Designing a binder for a RinA-family phage regulator

The target is a phage transcriptional regulator of the RinA family, possibly a single domain of it.

Target sequence: MTAKEYLEQVRHKQAEIGNLKRDKEAVKDMLYSLGGGGEGERVQSSRNNDKFGTLFSRIDEMERKIDDKIIDLMQFRMKVSEQINALDNVSYITILNCRYIHFQSWEKIARSAFDEERNVRSVQKLNGLALQEFEKKYAVMLAELTLEAI

Starting minibinder sequence: SRNKKQLRQLALFQAMLALNFAEDFREIFELKMERIRRKMAREKAKGKKGGKSKVKASKEEIEFLQLLADMASEVIELLKEIIEKLEEEEKEEE

In silico complex, binder last:
Amino acid sequence: MTAKEYLEQVRHKQAEIGNLKRDKEAVKDMLYSLGGGGEGERVQSSRNNDKFGTLFSRIDEMERKIDDKIIDLMQFRMKVSEQINALDNVSYITILNCRYIHFQSWEKIARSAFDEERNVRSVQKLNGLALQEFEKKYAVMLAELTLEAI
Amino acid sequence: SRNKKQLRQLALFQAMLALNFAEDFREIFELKMERIRRKMAREKAKGKKGGKSKVKASKEEIEFLQLLADMASEVIELLKEIIEKLEEEEKEEE
């Protein structure tokens, strides 16, 4: 696993939580529709009662999964923050925090992250160097993660 | 001096990380309260009752979680103010 792929997991874990929340809202909307979103649709048989019970159980299960994913993200973000902050170069620490922990745009990093304003190309080059240093420092961990993915 | 600027940047990173944690905790507390309320409503609709002590314990748990969520909200607002002030000081020093 590359350092970039590893650090991008923060954003991917955040996105997974967002997807789960949208899926849960879709199930809640379905439940609301069965519960009388339209007139006359509420005269249904005992089959609708089974469907209500199934949807309630599904929502509860989805929310527990969302909790678990939030805890996973919190633990991973803490680990990644500690790994970044253990680097020896302050510029690398700065750019990796800005980009992969706090999801700042290249333009914001170039404008405000350093003592003097930089251009976007310079910031992107610095990010590449920071990723190389991270990959060097954590090469064993990254190699182990590649084996586990198989 | 350089030390002041470096300390401000470190403080900014820590405040932003703390904000993320406070937001995540608040969401977990809110989700847990929703599940407890849903379970209570489902059991009431089925006519099953755990008795007065179980209802009281569930209500006390919701009240505690609501307190934690309110505290997290206060911490979130404080951290947002700190972040804004740190960012303003950086701009003024340009």

The structures and every change in binding described here are computed predictions, not laboratory measurements.

1. Two neighbors on the binder's first helix change together in the first trial: D24L swaps a negative charge for a greasy side chain, and F25M swaps an aromatic ring for a flexible chain. Does the complex gain or lose?
Prediction: the pair underperforms the starting design in silico, so the start remains the best design so far. Asp24 lies against the target's Ile70 and Met74 and forms a salt bridge with its Arg77. Leu24 keeps the two greasy neighbors but loses the salt bridge, while residue 25 stays against Met74 either way. A likely reason is that leucine offers Arg77 nothing polar, though F25M may share the blame.

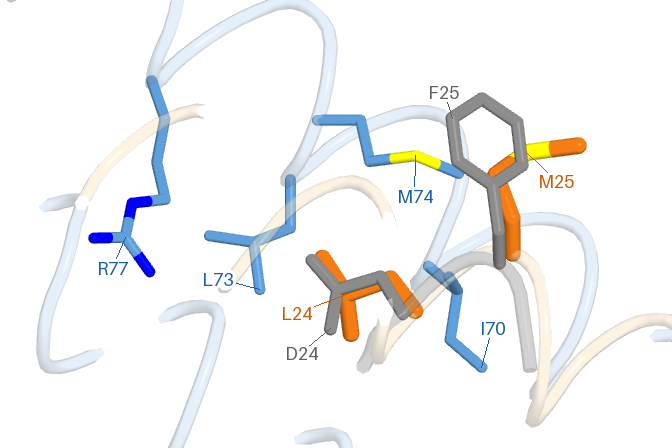
Close-up of D24L and F25M, with the old side chains gray, the new ones orange and the target's Ile70, Leu73, Met74 and Arg77 blue. The close-ups each come from a single predicted structure, whose polar contacts are dashed; the description keeps to bonds found in a majority of the models.

2. What if Asp24 changes alone, by D24N, which removes the charge but keeps the size and the polarity?
Prediction: D24N outperforms the starting design in silico and becomes the best design so far. Asn24 still rests against the target's Ile70 and Met74, yet the salt bridge with Arg77 is gone, just as it is with leucine. So losing that salt bridge need not be costly. Perhaps this spot, with greasy neighbors beside an arginine, suits a side chain that is polar but uncharged.

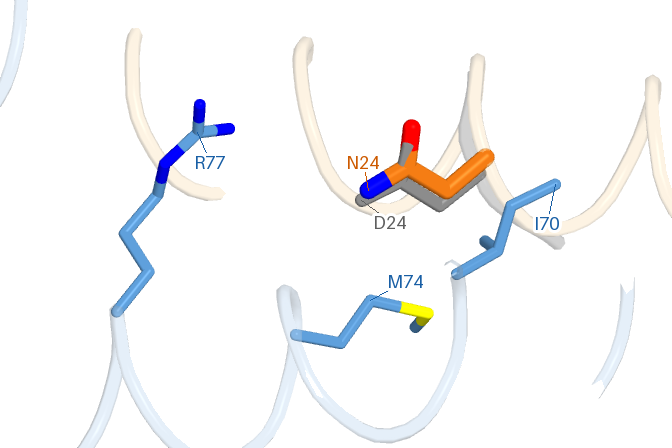
Close-up of D24N, with the target's Ile70, Met74 and Arg77.

3. Farther along the same helix, R38K trades one positive charge for another. Is a positive charge all that position 38 has to supply?
Prediction: apparently not, because R38K is predicted to destabilize the complex severely, and the D24N design stays the best so far. Arg38 lies against the target's Phe56 and Ile59 and forms salt bridges with Asp60 and Glu63. With Lys38 the model no longer settles on a trustworthy arrangement, so its contacts can't be compared. Arginine's larger, flatter head group may serve this mix of greasy and acidic neighbors better than lysine's small one.

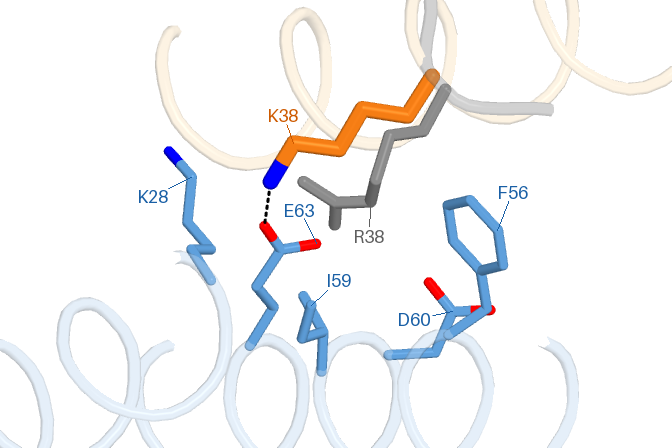
Close-up of R38K, with the target's Lys28, Phe56, Ile59, Asp60 and Glu63.

4. A11E puts a long, negatively charged side chain where the binder has a tiny alanine. How much should that matter?
Prediction: hardly at all; the mutation is predicted to be harmless, and the best design so far is unchanged. Neither Ala11 nor Glu11 has a lasting contact with the target. A position that doesn't meet the target can probably take a charge without much effect on binding.

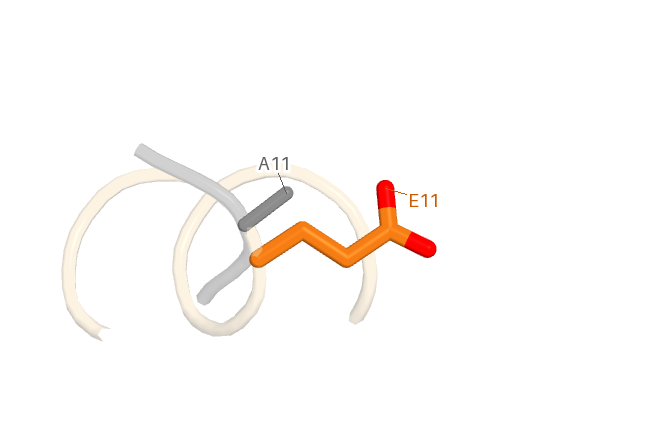
Close-up of A11E, where no target residue is close enough to be drawn.

5. Now position 25 is changed by itself. Can the branched, nonaromatic side chain of F25I stand in for a phenylalanine ring?
Prediction: it can, with no clear change in predicted binding, and the best design so far is kept. Phe25 and Ile25 both sit against the target's Met74. Elsewhere, the binder's Asn24 gains a hydrogen bond to Arg77, while Asn20 loses its contact with Arg77 and Arg35 its salt bridge with Glu63. The likely lesson is that Met74 needs a greasy partner here, not necessarily an aromatic one.

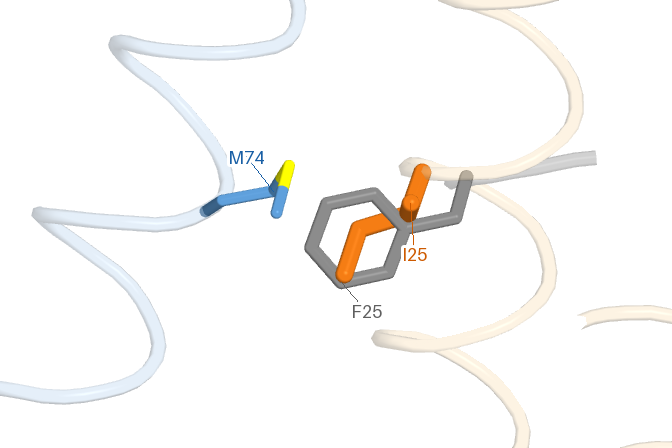
Close-up of F25I, with the target's Met74.

6. R42M removes a positive charge near the far end of the contact surface and leaves a flexible, uncharged chain. Is the charge missed?
Prediction: no, R42M performs about as well as the best design so far in silico, and that design stays in place. Both Arg42 and Met42 lie against the target's Phe56. Since the shared contact is with a greasy ring, the charge probably contributes little at this position.

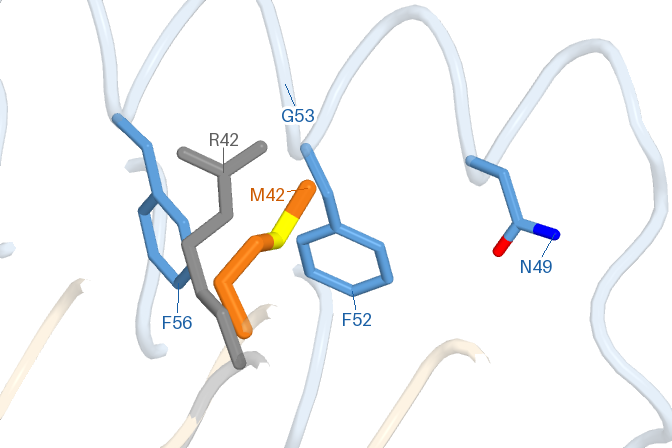
Close-up of R42M, with the target's Asn49, Phe52, Gly53 and Phe56.

7. Toward the start of the helix, Q9R replaces a neutral side chain with a longer, positively charged one. Does the extra reach pay off?
Prediction: Q9R brings no real change, so the best design so far is not replaced. That is striking, because the contacts multiply. Gln9 only grazes the target's Thr94 and Ala113, whereas Arg9 lies against Thr94 and Phe114, hydrogen-bonds to the backbone of Ala113 and forms a salt bridge with Asp115. The binder's Ile28 also gains Ile71. In exchange, Lys5 loses its packing against Asp115, and Asn20 its contact with Arg77. One possible reason is that Lys5 already brings a positive charge to Asp115, making a second one partly redundant.

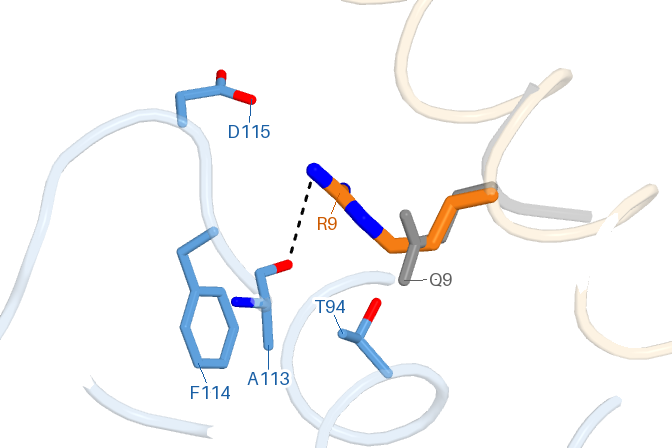
Close-up of Q9R, with the target's Thr94, Ala113, Phe114 and Asp115.

8. Two separated positions change next: L17Q makes a greasy side chain polar, and E27D shortens an acid while keeping its charge. Does the complex tolerate both?
Prediction: the pair is predicted to be harmful, and the best design so far stands. Leu17 rests against the target's Arg77, but Gln17 loses that contact and only brushes Ser81, Ile101 and His102. Asp27 keeps Glu27's salt bridge with Lys21 but no longer reaches Ile70. Less greasy contact at either position could explain the drop, and this trial can't separate them.

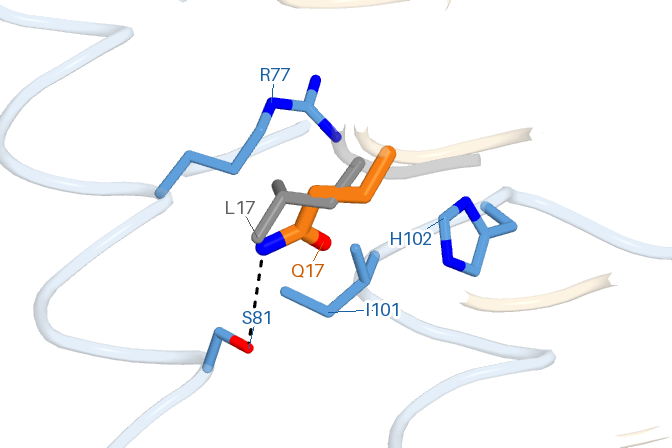
Close-up of L17Q, with the target's Arg77, Ser81, Ile101 and His102.

9. E34A trims an acid to a small, neutral side chain, while R38Q keeps position 38 polar but removes its charge. What becomes of the complex?
Prediction: it is predicted to be strongly destabilized, and the best design so far carries on. Before the change, Glu34 has only a fleeting contact with the target's Glu63, while Arg38 meets Phe56, Ile59, Asp60 and Glu63. Afterward no reliable arrangement emerges. Glutamine can't form Arg38's salt bridges, a plausible reason for the loss, but E34A's share is unknown.

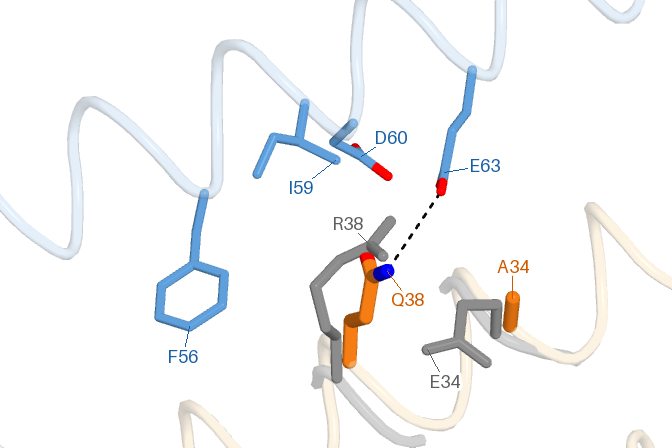
Close-up of R38Q and E34A, with the target's Phe56, Ile59, Asp60 and Glu63.

10. Position 24 now receives a large aromatic ring through N24Y, alongside F25M. Is there room for it?
Prediction: the pair underperforms by a wide margin in silico, and the best design so far keeps its Asn24 and Phe25. Those residues lie against the target's Ile70 and Met74, and against Met74, respectively. The changed design yields no dependable arrangement to inspect. Tyrosine is much bulkier than asparagine, so crowding is a reasonable guess, but F25M can't be ruled out as a contributor.

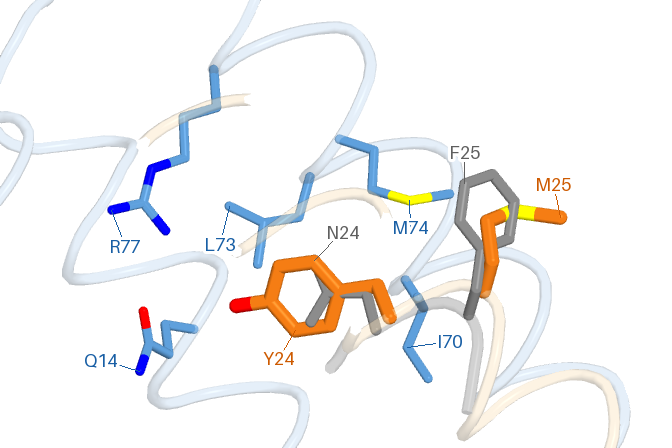
Close-up of N24Y and F25M, with the target's Gln14, Ile70, Leu73, Met74 and Arg77.

11. With L17E, position 17 is changed alone, from greasy to negatively charged. Could an acid do better than leucine?
Prediction: it does worse, and the best design so far holds. On paper the contacts look attractive: Leu17 merely rests against the target's Arg77, while Glu17 forms a salt bridge with it. The binder's Asn20 also gains a hydrogen bond to Arg77, and Ile28 gains Ile71. The likeliest reading is that a greasy side chain is worth more here than the new charge pairing.

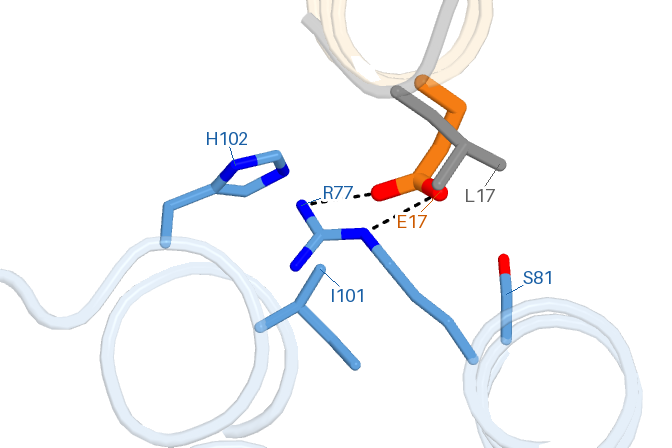
Close-up of L17E, with the target's Arg77, Ser81, Ile101 and His102.

12. One helical turn further on, F21N replaces a large aromatic ring with a small polar side chain. What does giving up the ring do?
Prediction: F21N is predicted to stabilize the complex, and it joins D24N in the new best design so far. Phe21 touches the target's Met74 and Met78. Asn21 keeps Met74, gives up Met78 and gains a hydrogen bond to Arg77. The binder's Asn24 also gains a hydrogen bond to Arg77, and Arg42 now meets Gly53. Polar, uncharged partners for Arg77 may outweigh the lost greasy contact.

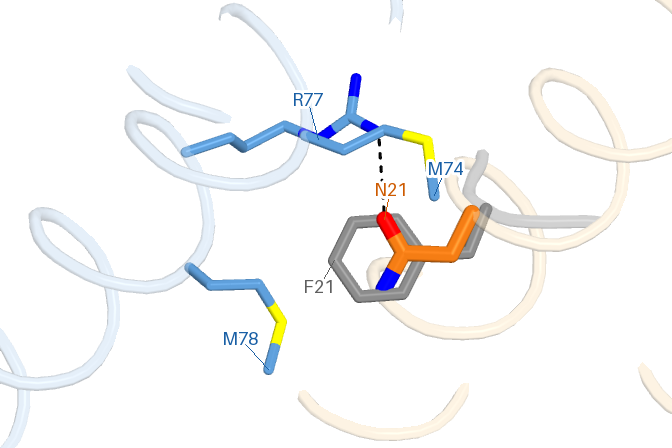
Close-up of F21N, with the target's Met74, Arg77 and Met78.

13. E27A cuts an acid back to a small, neutral side chain. Can the interface spare Glu27?
Prediction: it can't, as E27A is predicted to be severely harmful, leaving the best design so far unchanged. Glu27 forms a salt bridge with the target's Lys21 and lies against Ile70. With Ala27 the model gives no arrangement firm enough to read contacts from. Alanine has neither the charge nor the length of glutamate, which probably accounts for much of the loss.

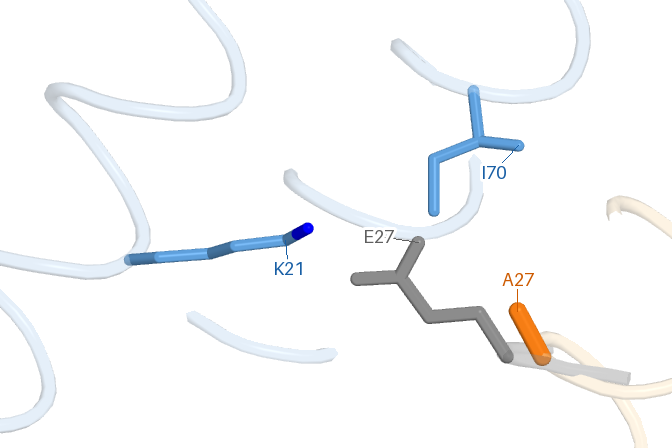
Close-up of E27A, with the variant laid onto the earlier design's pose and the target's Lys21 and Ile70 drawn.

14. R38K returns in the new best design, this time with Q9E, which adds a negative charge near the start of the helix. How does the pair fare?
Prediction: it underperforms drastically in silico, and the best design so far remains. The binder moves to a different placement in which neither Glu9 nor Lys38 keeps a lasting contact with the target. Before the change, Gln9 only skims Thr94, while Arg38 holds Phe56, Ile59 and Glu63. R38K alone is just as damaging in trial 3, so losing arginine is a likely cause here too, though Q9E may add to it.

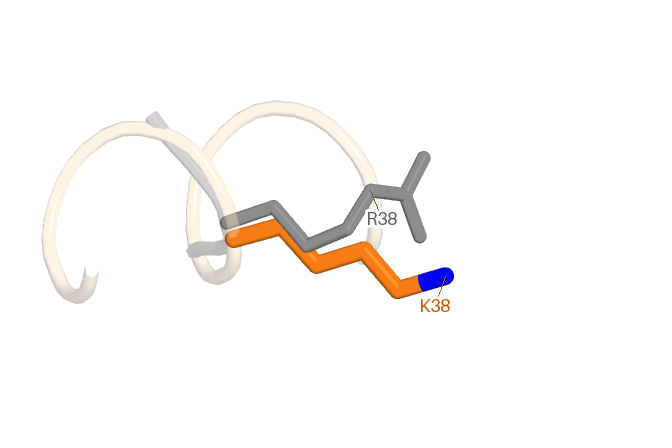
Close-up of R38K, with the old binder laid onto the new pose and no target residue close enough to be drawn.

15. E34K reverses the charge at position 34. Does a residue on the fringe of the interface matter that much?
Prediction: it does, since E34K is predicted to destabilize the complex severely, and the best design so far is retained. Glu34 has only a slight contact with the target's Glu63, and Lys34 has no steady contact in a binder that settles elsewhere. A positive charge near Glu63 might be expected to help, so the contacts don't explain this result.

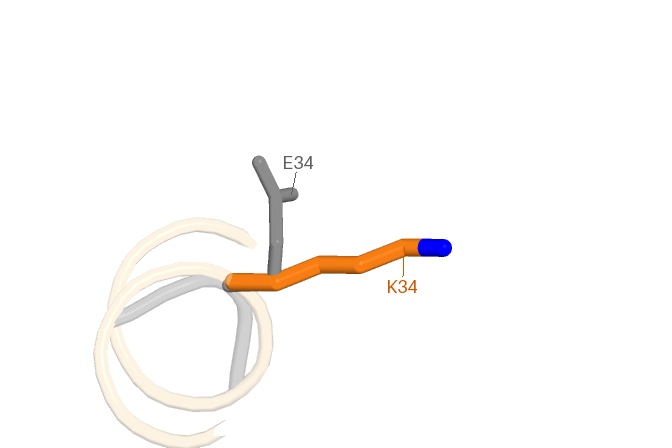
Close-up of E34K, with the old binder laid onto the new pose and no target residue close enough to be drawn.

16. F13L exchanges an aromatic ring for a smaller greasy side chain, and A41I enlarges a small one farther down the helix. What do they do together?
Prediction: the pair outperforms the best design so far in silico and takes its place. Leu13 keeps Phe13's contacts with the target's Thr94, Asn97 and Cys98, and its backbone gains a hydrogen bond to His102. Residue 41 has no steady target contact before or after. Gln9 gains Ala113 and Leu31 gains Asp67, while Lys5 loses its salt bridge with Asp115, Asn20 its contact with Arg77 and Asn21 its contact with Met74. The smaller leucine may simply fit well, but the two mutations are never separated.

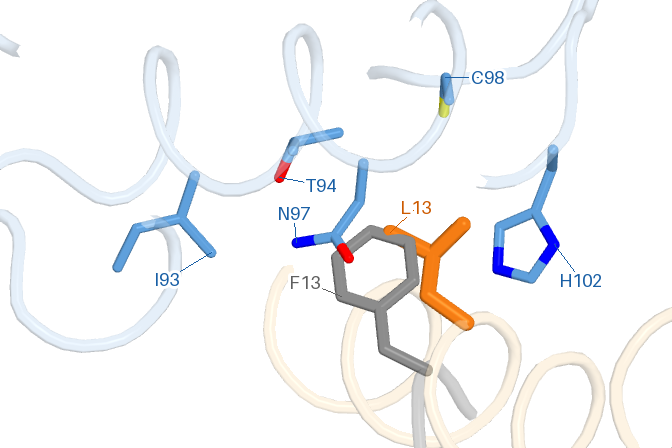
Close-up of F13L, with the target's Ile93, Thr94, Asn97, Cys98 and His102.

The overall best is the design from trial 16, which carries D24N, F21N, F13L and A41I and is predicted to be far better than the start.

Final design sequence: SRNKKQLRQLALLQAMLALNNAENFREIFELKMERIRRKMIREKAKGKKGGKSKVKASKEEIEFLQLLADMASEVIELLKEIIEKLEEEEKEEE

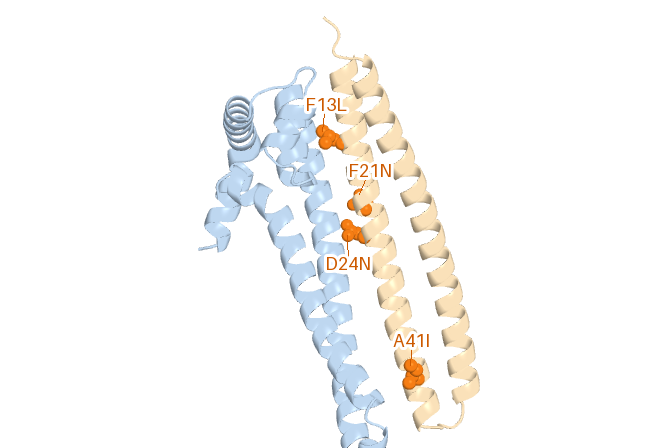
The whole final complex, with the target pale blue, the binder pale orange and the side chains that differ from the start shown as orange spheres.

What this target wants from a binder

The predictions favor one long binder helix whose side chains change character along its length. Arg38 looks essential: it faces the target's Phe56, Ile59, Asp60 and Glu63, and lysine fails there both alone and in a pair, as does glutamine in a pair. At position 27, the predictions favor a glutamate that can pair with Lys21 and reach Ile70. Alanine is very costly, and the shorter aspartate is doubtful, having been tried only beside L17Q.

Around the target's Arg77, the pattern is subtler. Asparagine is favored at positions 21 and 24, while leucine and tyrosine at 24 do poorly, each alongside F25M. Position 17 should stay greasy, since glutamate is unfavorable even with a salt bridge to Arg77. Position 25 accepts phenylalanine or isoleucine against Met74; methionine is unresolved. Leucine looks promising at position 13, but its benefit can't be separated from A41I.

Keep Glu34 despite its faint contact, because reversing its charge is predicted to be very harmful. Positions 9, 11 and 42 are more forgiving: Q9R, A11E and R42M change little. Lys5, Lys32 and Arg35 meet acidic target residues, but they are never mutated, so their importance remains open.

Above all, the predictions warn against counting contacts. Q9R gains several without improving the design, and D24N loses a salt bridge yet is favored. Whether any of these designs really binds is still unknown.